# A nanobody against PqqD, variant by variant

The target is coenzyme PQQ synthesis protein D (PqqD) from Synechococcales.

Target sequence: MNSTPESCTYKRNPKAIFTDLDGETALFQSETCDYLILNSTGSEIWQLLKSPLTANEICDKLTDAYEVDPANCRSEVDAFLSIAIEKEVIQS

Starting nanobody sequence: EVQLQASGGGLVQAGGSLRLSCAASGSGIIILSMAWYRQSPGKERELVAKSEGGRTTYADSVKGRFTISNDAAKNTVDLQMNSLKPEDTAVYYCNALYIYPAPTLSISIHVWGQGTQVTVSS

Predicted structure:
């Protein structure tokens, strides 16, 4: 898992199809037919990624809203972004 | 990344049996469920059988004839198909639900294997 540059921004892939189910988000990748289910916290990040955000901005949103250790927050955000980019639902 | 390898399809006479096998490979993940789906020409893919947390679910059309079993240590799921009928003819797909666990930002993913053809002749 690689750390992301602080200046790099991330946003939704406009080709990603999604639906909201009671605070969770299902994301569909049409080329593989795989789909991702984000928990409620990931769903909030997905909503914010209508507009580009840096990894640090994402961390700030999470630490403002939840009891999350700031040091652990960035590593979770980096892992989340890496998976989402691999599945082509987020682009940087 | 999780990959699914399915095997065991083929041609069989009505009344016969086949056993399908699916193995999931990957690290850093927890497999929550494994399932078999099938798709006949002109029809939507349908659930055949699912194993999740020790619980099994079957489509009504296969109850009593098909048995799903899993080996959690090997991340494999098998589908034993007995008393096969021509209407069981389909491409069979393995599916897995897995999770990257995390305290805050966990992600669950449904992944598909390549299909394997089952053909039941009358």

Every structure here is a computed model, and every verdict on binding comes from a model's judgment of the predicted interface, not from an experiment. Residues are numbered sequentially along each chain.

1. The first variant changed three residues of the binder's CDR3 loop: tyrosine 98 to arginine, isoleucine 107 to leucine and serine 108 to asparagine. It was predicted to bind far worse than the starting design, which stayed the running best. Ile107 had sat among the target's Leu36, Leu38, Phe80 and Ile83, and the backbone of Ser108 had paired with that of Ile37. The variant's placement was too uncertain to read new contacts. One possible reason is that Arg98 brought positive charge near the target's Lys87.

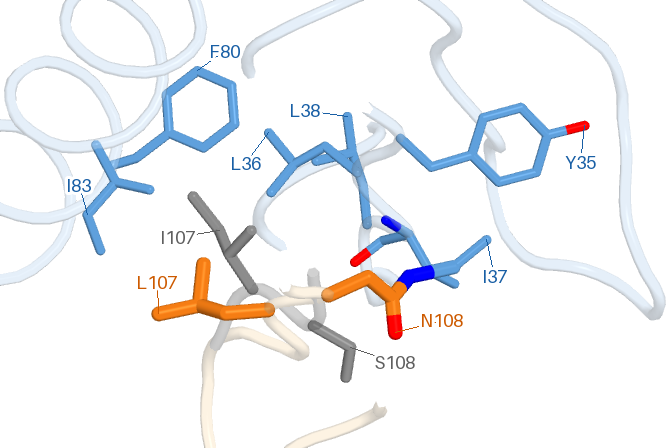
Isoleucine 107 to leucine and serine 108 to asparagine beside the target's Leu36, Ile37, Leu38, Phe80 and Ile83, with the old side chains gray, the new ones orange and the target blue. Here and below, any dashes link polar atoms that lie close in one sampled model; the text follows the consensus of the predictions, so the two can differ.

2. The next variant combined leucine 105 to arginine with isoleucine 107 to tyrosine, both in CDR3. By the model it was much less likely to bind, and neither replacement was kept. Leu105 had filled a largely greasy pocket formed by the target's Thr41, Ile45, Leu62, Val77 and Phe80, beside Glu76. No reliable pose replaced that arrangement, perhaps because a charged arginine is costly to bury there.

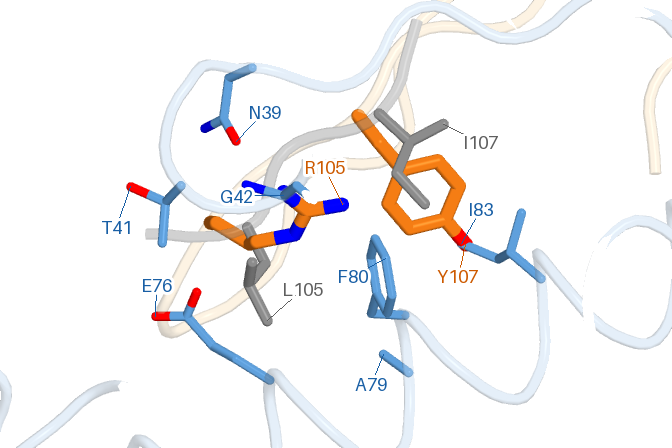
Leucine 105 to arginine and isoleucine 107 to tyrosine, laid onto the earlier pose near the target's Thr41, Glu76, Phe80 and Ile83.

3. Two more CDR3 replacements followed: threonine 104 to isoleucine and histidine 110 to asparagine. The modelled interaction got stronger, so both were carried forward in a new running best. Thr104's side chain had hydrogen-bonded to Glu76. Ile104 gave that up but touched Val68 and Cys73, and kept its backbone bonds to Asn39 and Glu76. Asn110 still paired with the backbone of Tyr35, without histidine's side-chain hydrogen bond. The gain may come from isoleucine's greasier surface suiting Val68, though the two changes were not separated.

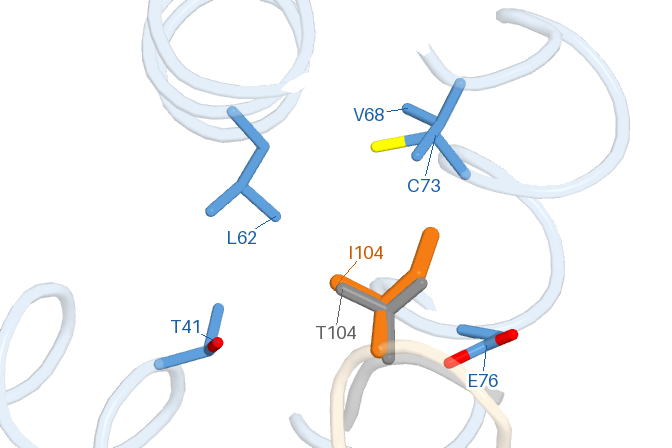
Threonine 104 to isoleucine beside the target's Thr41, Leu62, Val68, Cys73 and Glu76.

4. This variant carried isoleucine 29 to phenylalanine in CDR1, with isoleucine 99 to leucine and alanine 102 to glycine in CDR3. It was predicted to bind worse, and the running best stood. Phe29 gained a contact with the target's Ile83, residue 99 still touched nothing, and Gly102 all but lost Ala102's contact with Glu76. Elsewhere, the side chains of Ser106 and Trp112 lost hydrogen bonds to Asn39 and to the backbone of Cys33. Those losses may explain the drop, but no single replacement can be blamed.

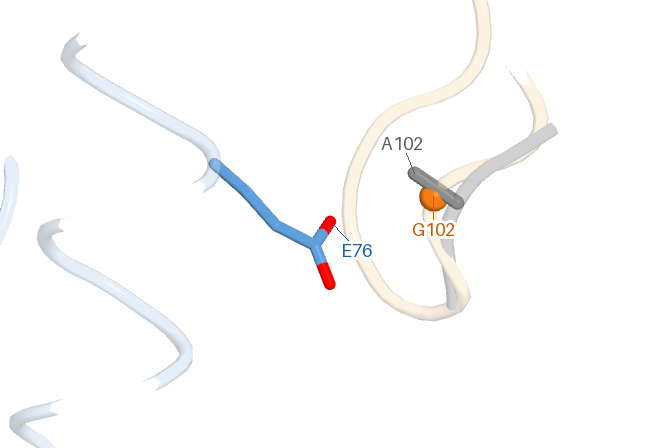
Alanine 102 to glycine beside the target's Glu76.

5. Here isoleucine 104 and leucine 105 both became asparagine, and isoleucine 107 became leucine. The modelled interaction got far weaker, and all three were dropped. Together these residues had covered the target's greasy surface from Val68 through Phe80 to Leu36, and the model could not settle on a replacement pose. Polar asparagines are probably poor partners for such a surface.

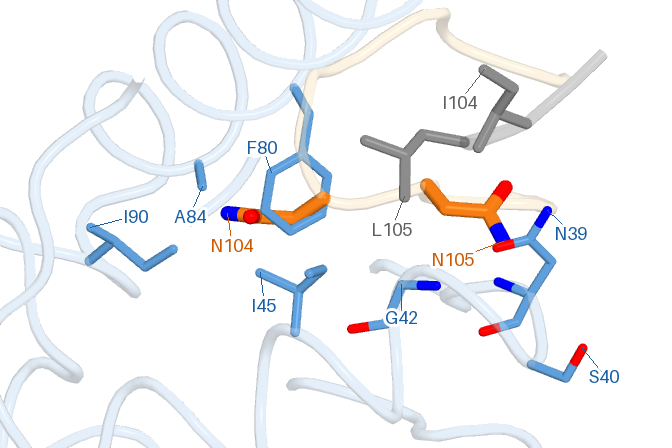
Isoleucine 104 and leucine 105 to asparagine, laid onto the earlier pose near the target's Asn39, Ile45 and Phe80.

6. The sixth variant paired leucine 105 to isoleucine with serine 108 to leucine and asparagine 110 to aspartate. It was less likely to bind, by the model, and was set aside. Ile105 still met Val77 and Phe80 but lost Thr41 and Leu62. Leu108 and Asp110 kept their backbone pairing with Ile37 and Tyr35. Trp112, however, lost its contacts with Cys33. The poorer fit of Ile105 may have contributed, but the three changes came together.

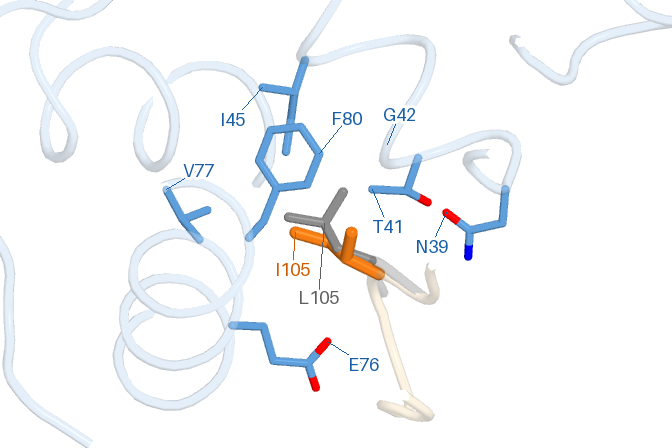
Leucine 105 to isoleucine beside the target's Thr41, Ile45, Glu76, Val77 and Phe80.

7. Two small changes came next: alanine 102 to serine and serine 108 to glycine. The result was predicted to bind worse, leaving the running best in place. Ser102 exchanged Ala102's packing against Glu76 for a hydrogen bond to it, and Gly108 kept the backbone pairing with Ile37. Tyr100 lost Ile83 and Ser106 lost its side-chain bond to Asn39, while Asn110 gained a bond to the backbone of Cys33. With gains and losses so mixed, the contacts do not settle the cause.

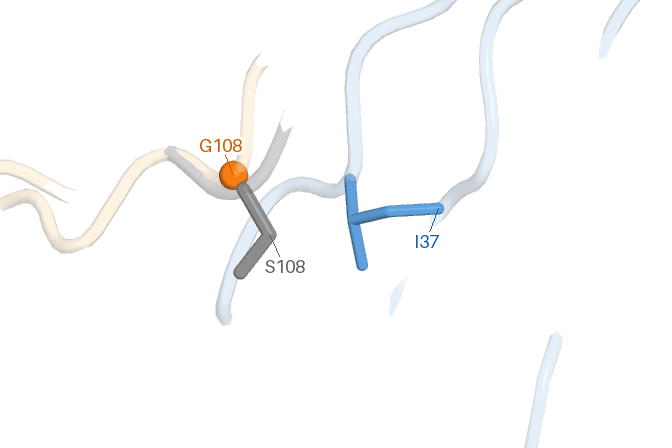
Serine 108 to glycine beside the target's Ile37.

8. Glycine 28 to phenylalanine in CDR1 was joined by leucine 105 to aspartate and isoleucine 109 to tyrosine in CDR3. Predicted binding became far worse, and nothing was kept. Gly28 had touched nothing on the target and Ile109 had made only faint contacts, whereas Leu105 was well buried. No trustworthy pose emerged. A likely contributor is Asp105, whose negative charge suits neither the greasy pocket nor nearby Glu76.

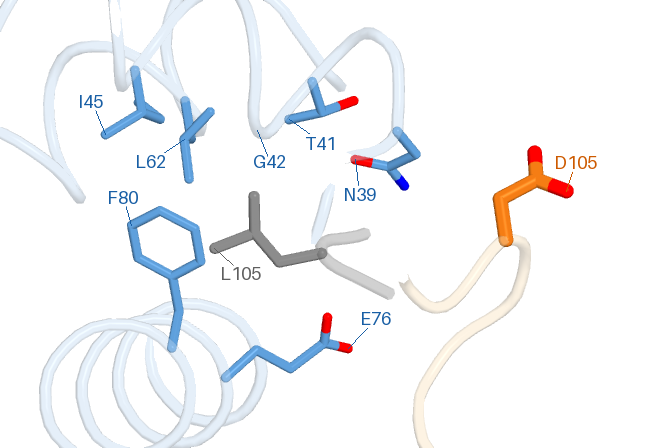
Leucine 105 to aspartate, laid onto the earlier pose near the target's Thr41, Ile45, Leu62, Glu76 and Phe80.

9. In this variant, isoleucine 30 in CDR1 became serine and serine 108 became glutamate. The model expected binding about as strong as before, so the running best was left unchanged. Residue 30 made no contact before or after, and residue 108 kept its backbone pairing with Ile37. This probably mattered little because neither original side chain had a contact to lose.

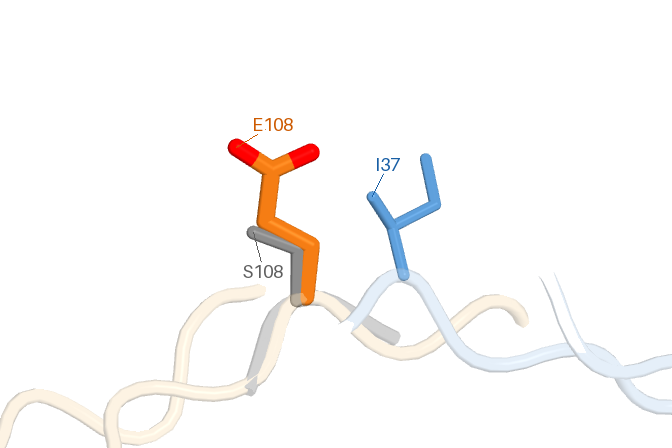
Serine 108 to glutamate beside the target's Ile37.

10. Isoleucine 104 to leucine, leucine 105 to asparagine and valine 111 to lysine were tried together. The modelled interaction got much weaker, and the running best kept its original residues. Val111 had packed against the target's Asp34, while Ile104 and Leu105 had held the region around Val68 and Phe80. The new contacts could not be read with confidence. Asparagine's polarity at 105 again offers a plausible reason, without clearing the other two changes.

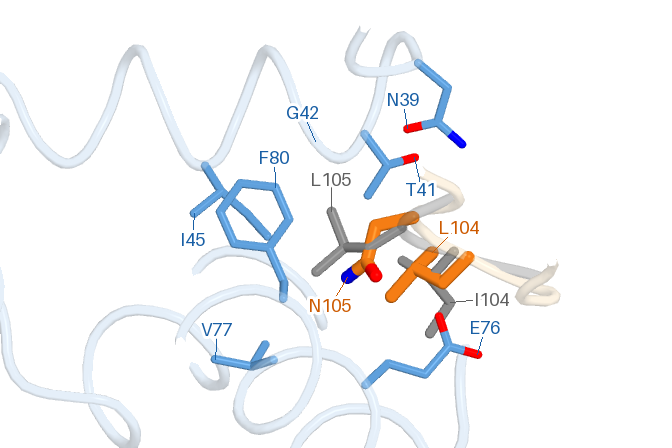
Isoleucine 104 to leucine and leucine 105 to asparagine near the target's Thr41, Ile45, Glu76, Val77 and Phe80.

11. The CDR3 replacements here were isoleucine 104 to valine, serine 106 to lysine and asparagine 110 to aspartate. By the model, the variant was far less likely to bind, and it was discarded. Ser106 had bonded to Asn39 through both backbone and side chain, an arrangement that no dependable pose preserved. Lysine's greater bulk may not fit where the small serine did, though the other changes could share the blame.

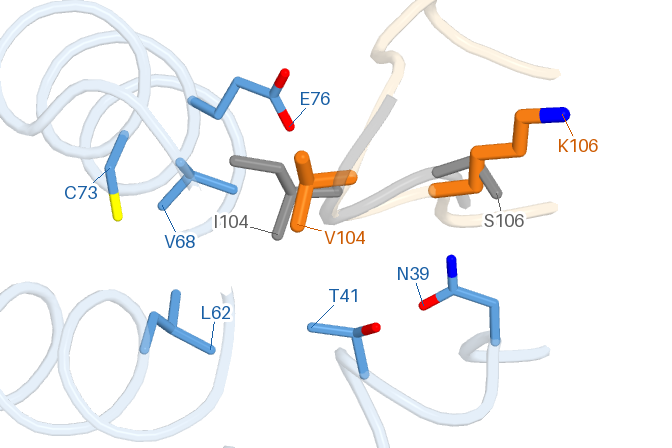
Isoleucine 104 to valine and serine 106 to lysine near the target's Asn39, Thr41, Val68, Cys73 and Glu76.

12. Alanine 102 to lysine, isoleucine 107 to phenylalanine and serine 108 to valine made up the next variant. Its predicted binding was essentially level with the running best, which was retained. Lys102 still touched Glu76, and Val108 kept the pairing with Ile37. Phe107 lost Leu36 but held Leu38, Phe80 and Ile83, perhaps because phenylalanine is also greasy enough for that surface.

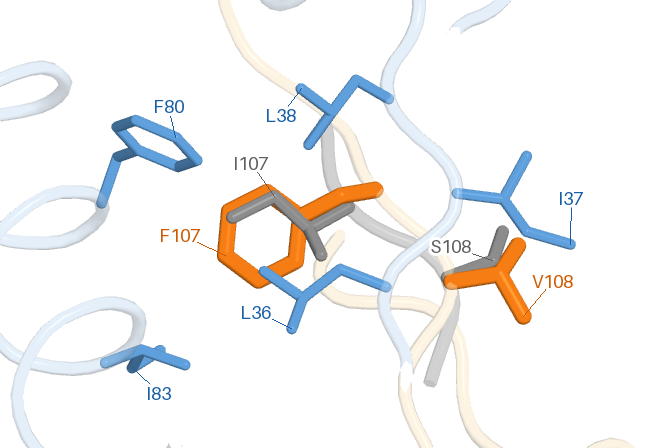
Isoleucine 107 to phenylalanine and serine 108 to valine near the target's Leu36, Ile37, Leu38, Phe80 and Ile83.

13. This variant replaced tyrosine 100 with leucine, isoleucine 104 with lysine and leucine 105 with glycine. It was predicted to bind far worse, so none of these was adopted. Tyr100 had rested on Ile83, beyond the pocket filled by Leu105. The model gave no firm new arrangement. Glycine has no side chain to fill that pocket, which may be part of the problem.

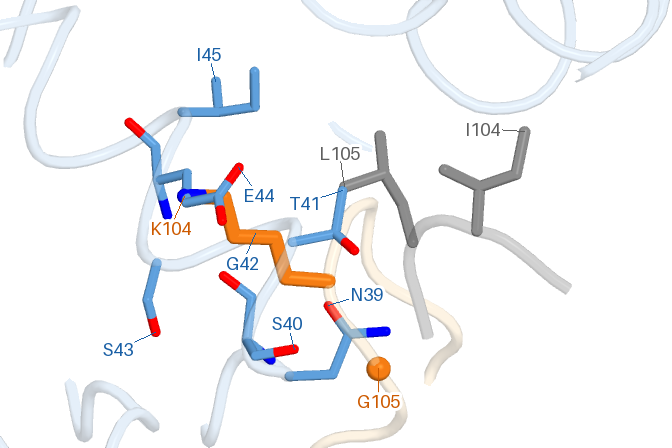
Isoleucine 104 to lysine and leucine 105 to glycine, laid onto the earlier pose near the target's Asn39, Thr41 and Ile45.

14. Leucine 105 to arginine returned, now with serine 106 to glutamine and asparagine 110 to arginine. The modelled interaction again got far weaker, and the running best survived. The original residues had joined greasy packing at 105 to backbone pairing with Asn39 and Tyr35, and none of this could be confidently traced in the variant. Charge in the pocket around Phe80 is a reasonable suspect, but not an isolated one.

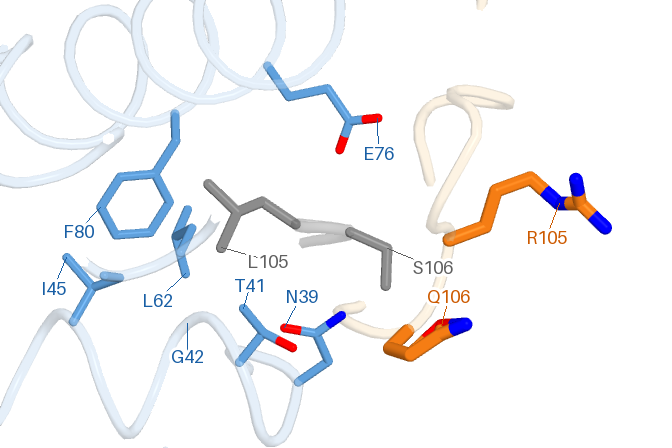
Leucine 105 to arginine and serine 106 to glutamine, laid onto the earlier pose near the target's Asn39, Thr41, Leu62, Glu76 and Phe80.

15. Serine 108 to aspartate was combined with isoleucine 109 to arginine. Predicted binding got worse, and both were rejected. Asp108 kept its backbone pairing with Ile37, and Arg109 packed on Leu36 and Ile83. Tyr100 and Ile107, however, both lost contact with Ile83. Placing Arg109 near the target's Lys87, a like charge, may also have hurt.

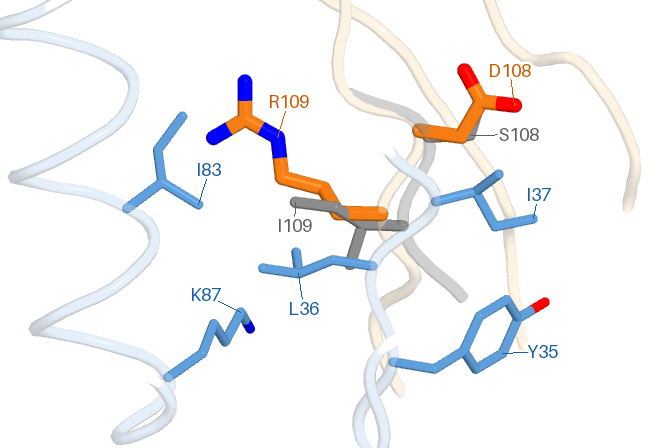
Serine 108 to aspartate and isoleucine 109 to arginine near the target's Tyr35, Leu36, Ile37, Ile83 and Lys87.

16. Next came isoleucine 104 to proline, isoleucine 109 to valine and valine 111 to isoleucine. By the model this variant was much less likely to bind, and the running best remained. Ile104 had made backbone hydrogen bonds to Asn39, Thr41 and Glu76, and no secure pose showed them surviving. Proline's ring limits backbone hydrogen bonding, so it is a likely contributor.

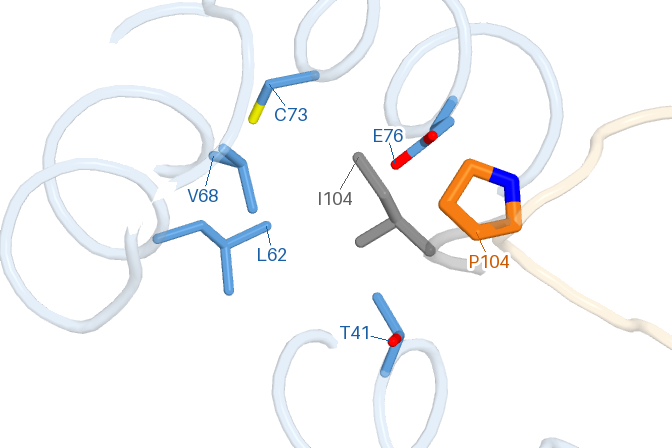
Isoleucine 104 to proline near the target's Thr41, Leu62, Val68, Cys73 and Glu76.

17. Isoleucine 29 to phenylalanine reappeared, with proline 101 to arginine and serine 108 to glutamate. This time the variant was predicted to bind better, and all three replacements entered the new running best. Phe29 met Ile83, Glu108 added packing on Ile37, and Val2 gained a backbone bond to Glu86. Arg101 touched nothing. The added greasy contact from Phe29 may help, but the same replacement had also sat in a weaker variant, so the credit stays shared.

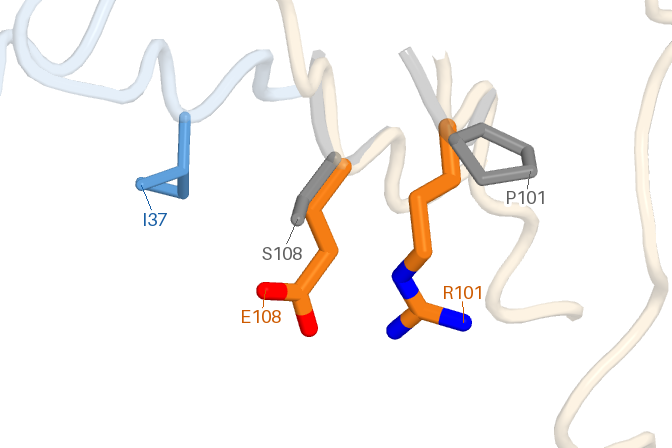
Proline 101 to arginine and serine 108 to glutamate near the target's Ile37.

18. Alanine 102 to leucine, isoleucine 104 to leucine and isoleucine 109 to proline were then tested on that design. The modelled interaction got weaker, and none was kept. Leu104 exchanged Thr41 and Val68 for Tyr66, and Pro109 moved from Lys87 to Ile83. Phe29 lost Ile83, and Leu105 lost Phe80. Leucine's different shape at 104 may fit less well, though the changes cannot be separated.

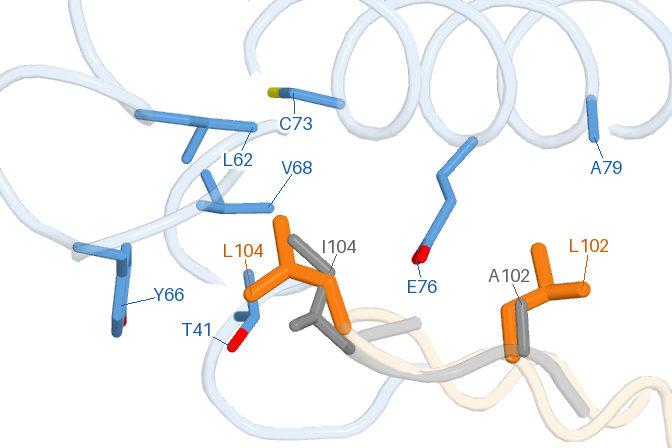
Alanine 102 to leucine and isoleucine 104 to leucine near the target's Thr41, Tyr66, Val68, Glu76 and Ala79.

19. The last variant held tyrosine 98 to phenylalanine, isoleucine 99 to leucine and alanine 102 to glycine. It was predicted to bind better, and all three replacements were carried into the running best. Phe98 and Leu99 touched nothing on the target, and Gly102 barely grazed Glu76, but Tyr100 gained a hydrogen bond to Glu76. That polar contact may help. Leu99 and Gly102 had also appeared in a weaker variant, so their effect seems to depend on context.

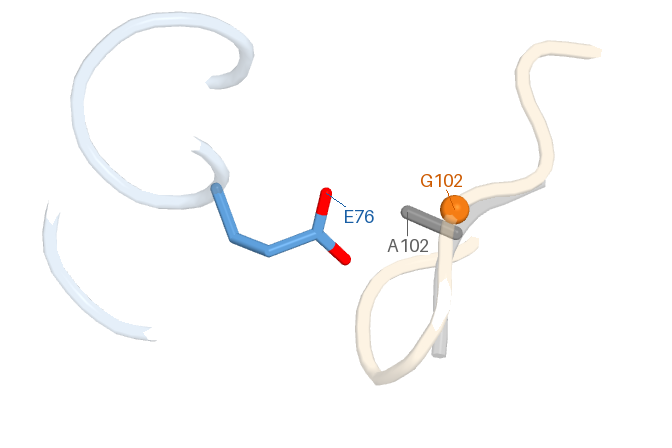
Alanine 102 to glycine beside the target's Glu76.

The nineteenth variant was the overall best, with predicted binding far stronger than the starting design's and a confidently modelled interface.

Final nanobody sequence: EVQLQASGGGLVQAGGSLRLSCAASGSGFIILSMAWYRQSPGKERELVAKSEGGRTTYADSVKGRFTISNDAAKNTVDLQMNSLKPEDTAVYYCNALFLYRGPILSIEINVWGQGTQVTVSS

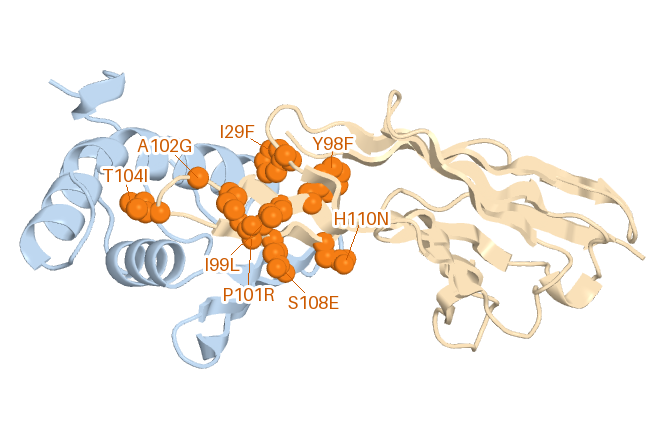
The whole final complex, with the target pale blue, the nanobody pale orange and the side chains that differ from the start shown as orange spheres.

What this target wants, as far as the predictions go, is a CDR3 that pairs with its strand from Tyr35 to Ile37 while pushing greasy side chains against the neighboring helix. Leucine is favored at 105, in the pocket near Phe80: arginine, asparagine, aspartate and glycine all appeared in far weaker variants, and isoleucine in a weaker one. Isoleucine is favored at 104, where every later substitute came with a loss. At 107, isoleucine serves well and phenylalanine looked tolerable, while leucine and tyrosine appeared only in far weaker variants.

At 110, asparagine is the safest choice seen, since aspartate and arginine accompanied losses. Serine at 106 and isoleucine at 109 also look worth keeping. Position 108 contributes mainly through its backbone and accepted glutamate or valine, but glycine, leucine and aspartate came with weaker predictions. Phenylalanine at 29 can reach Ile83, and Tyr100 can serve both Ile83 and Glu76. Position 102 remains open, because glycine appeared in both a weaker and a stronger variant.

The predictions advise most clearly against placing charged or polar side chains in the pocket at 105. They also give reason for caution about proline at 104 and extra positive charge near Lys87. Because nearly every replacement was tested in company, these are preferences to test one at a time, not settled rules.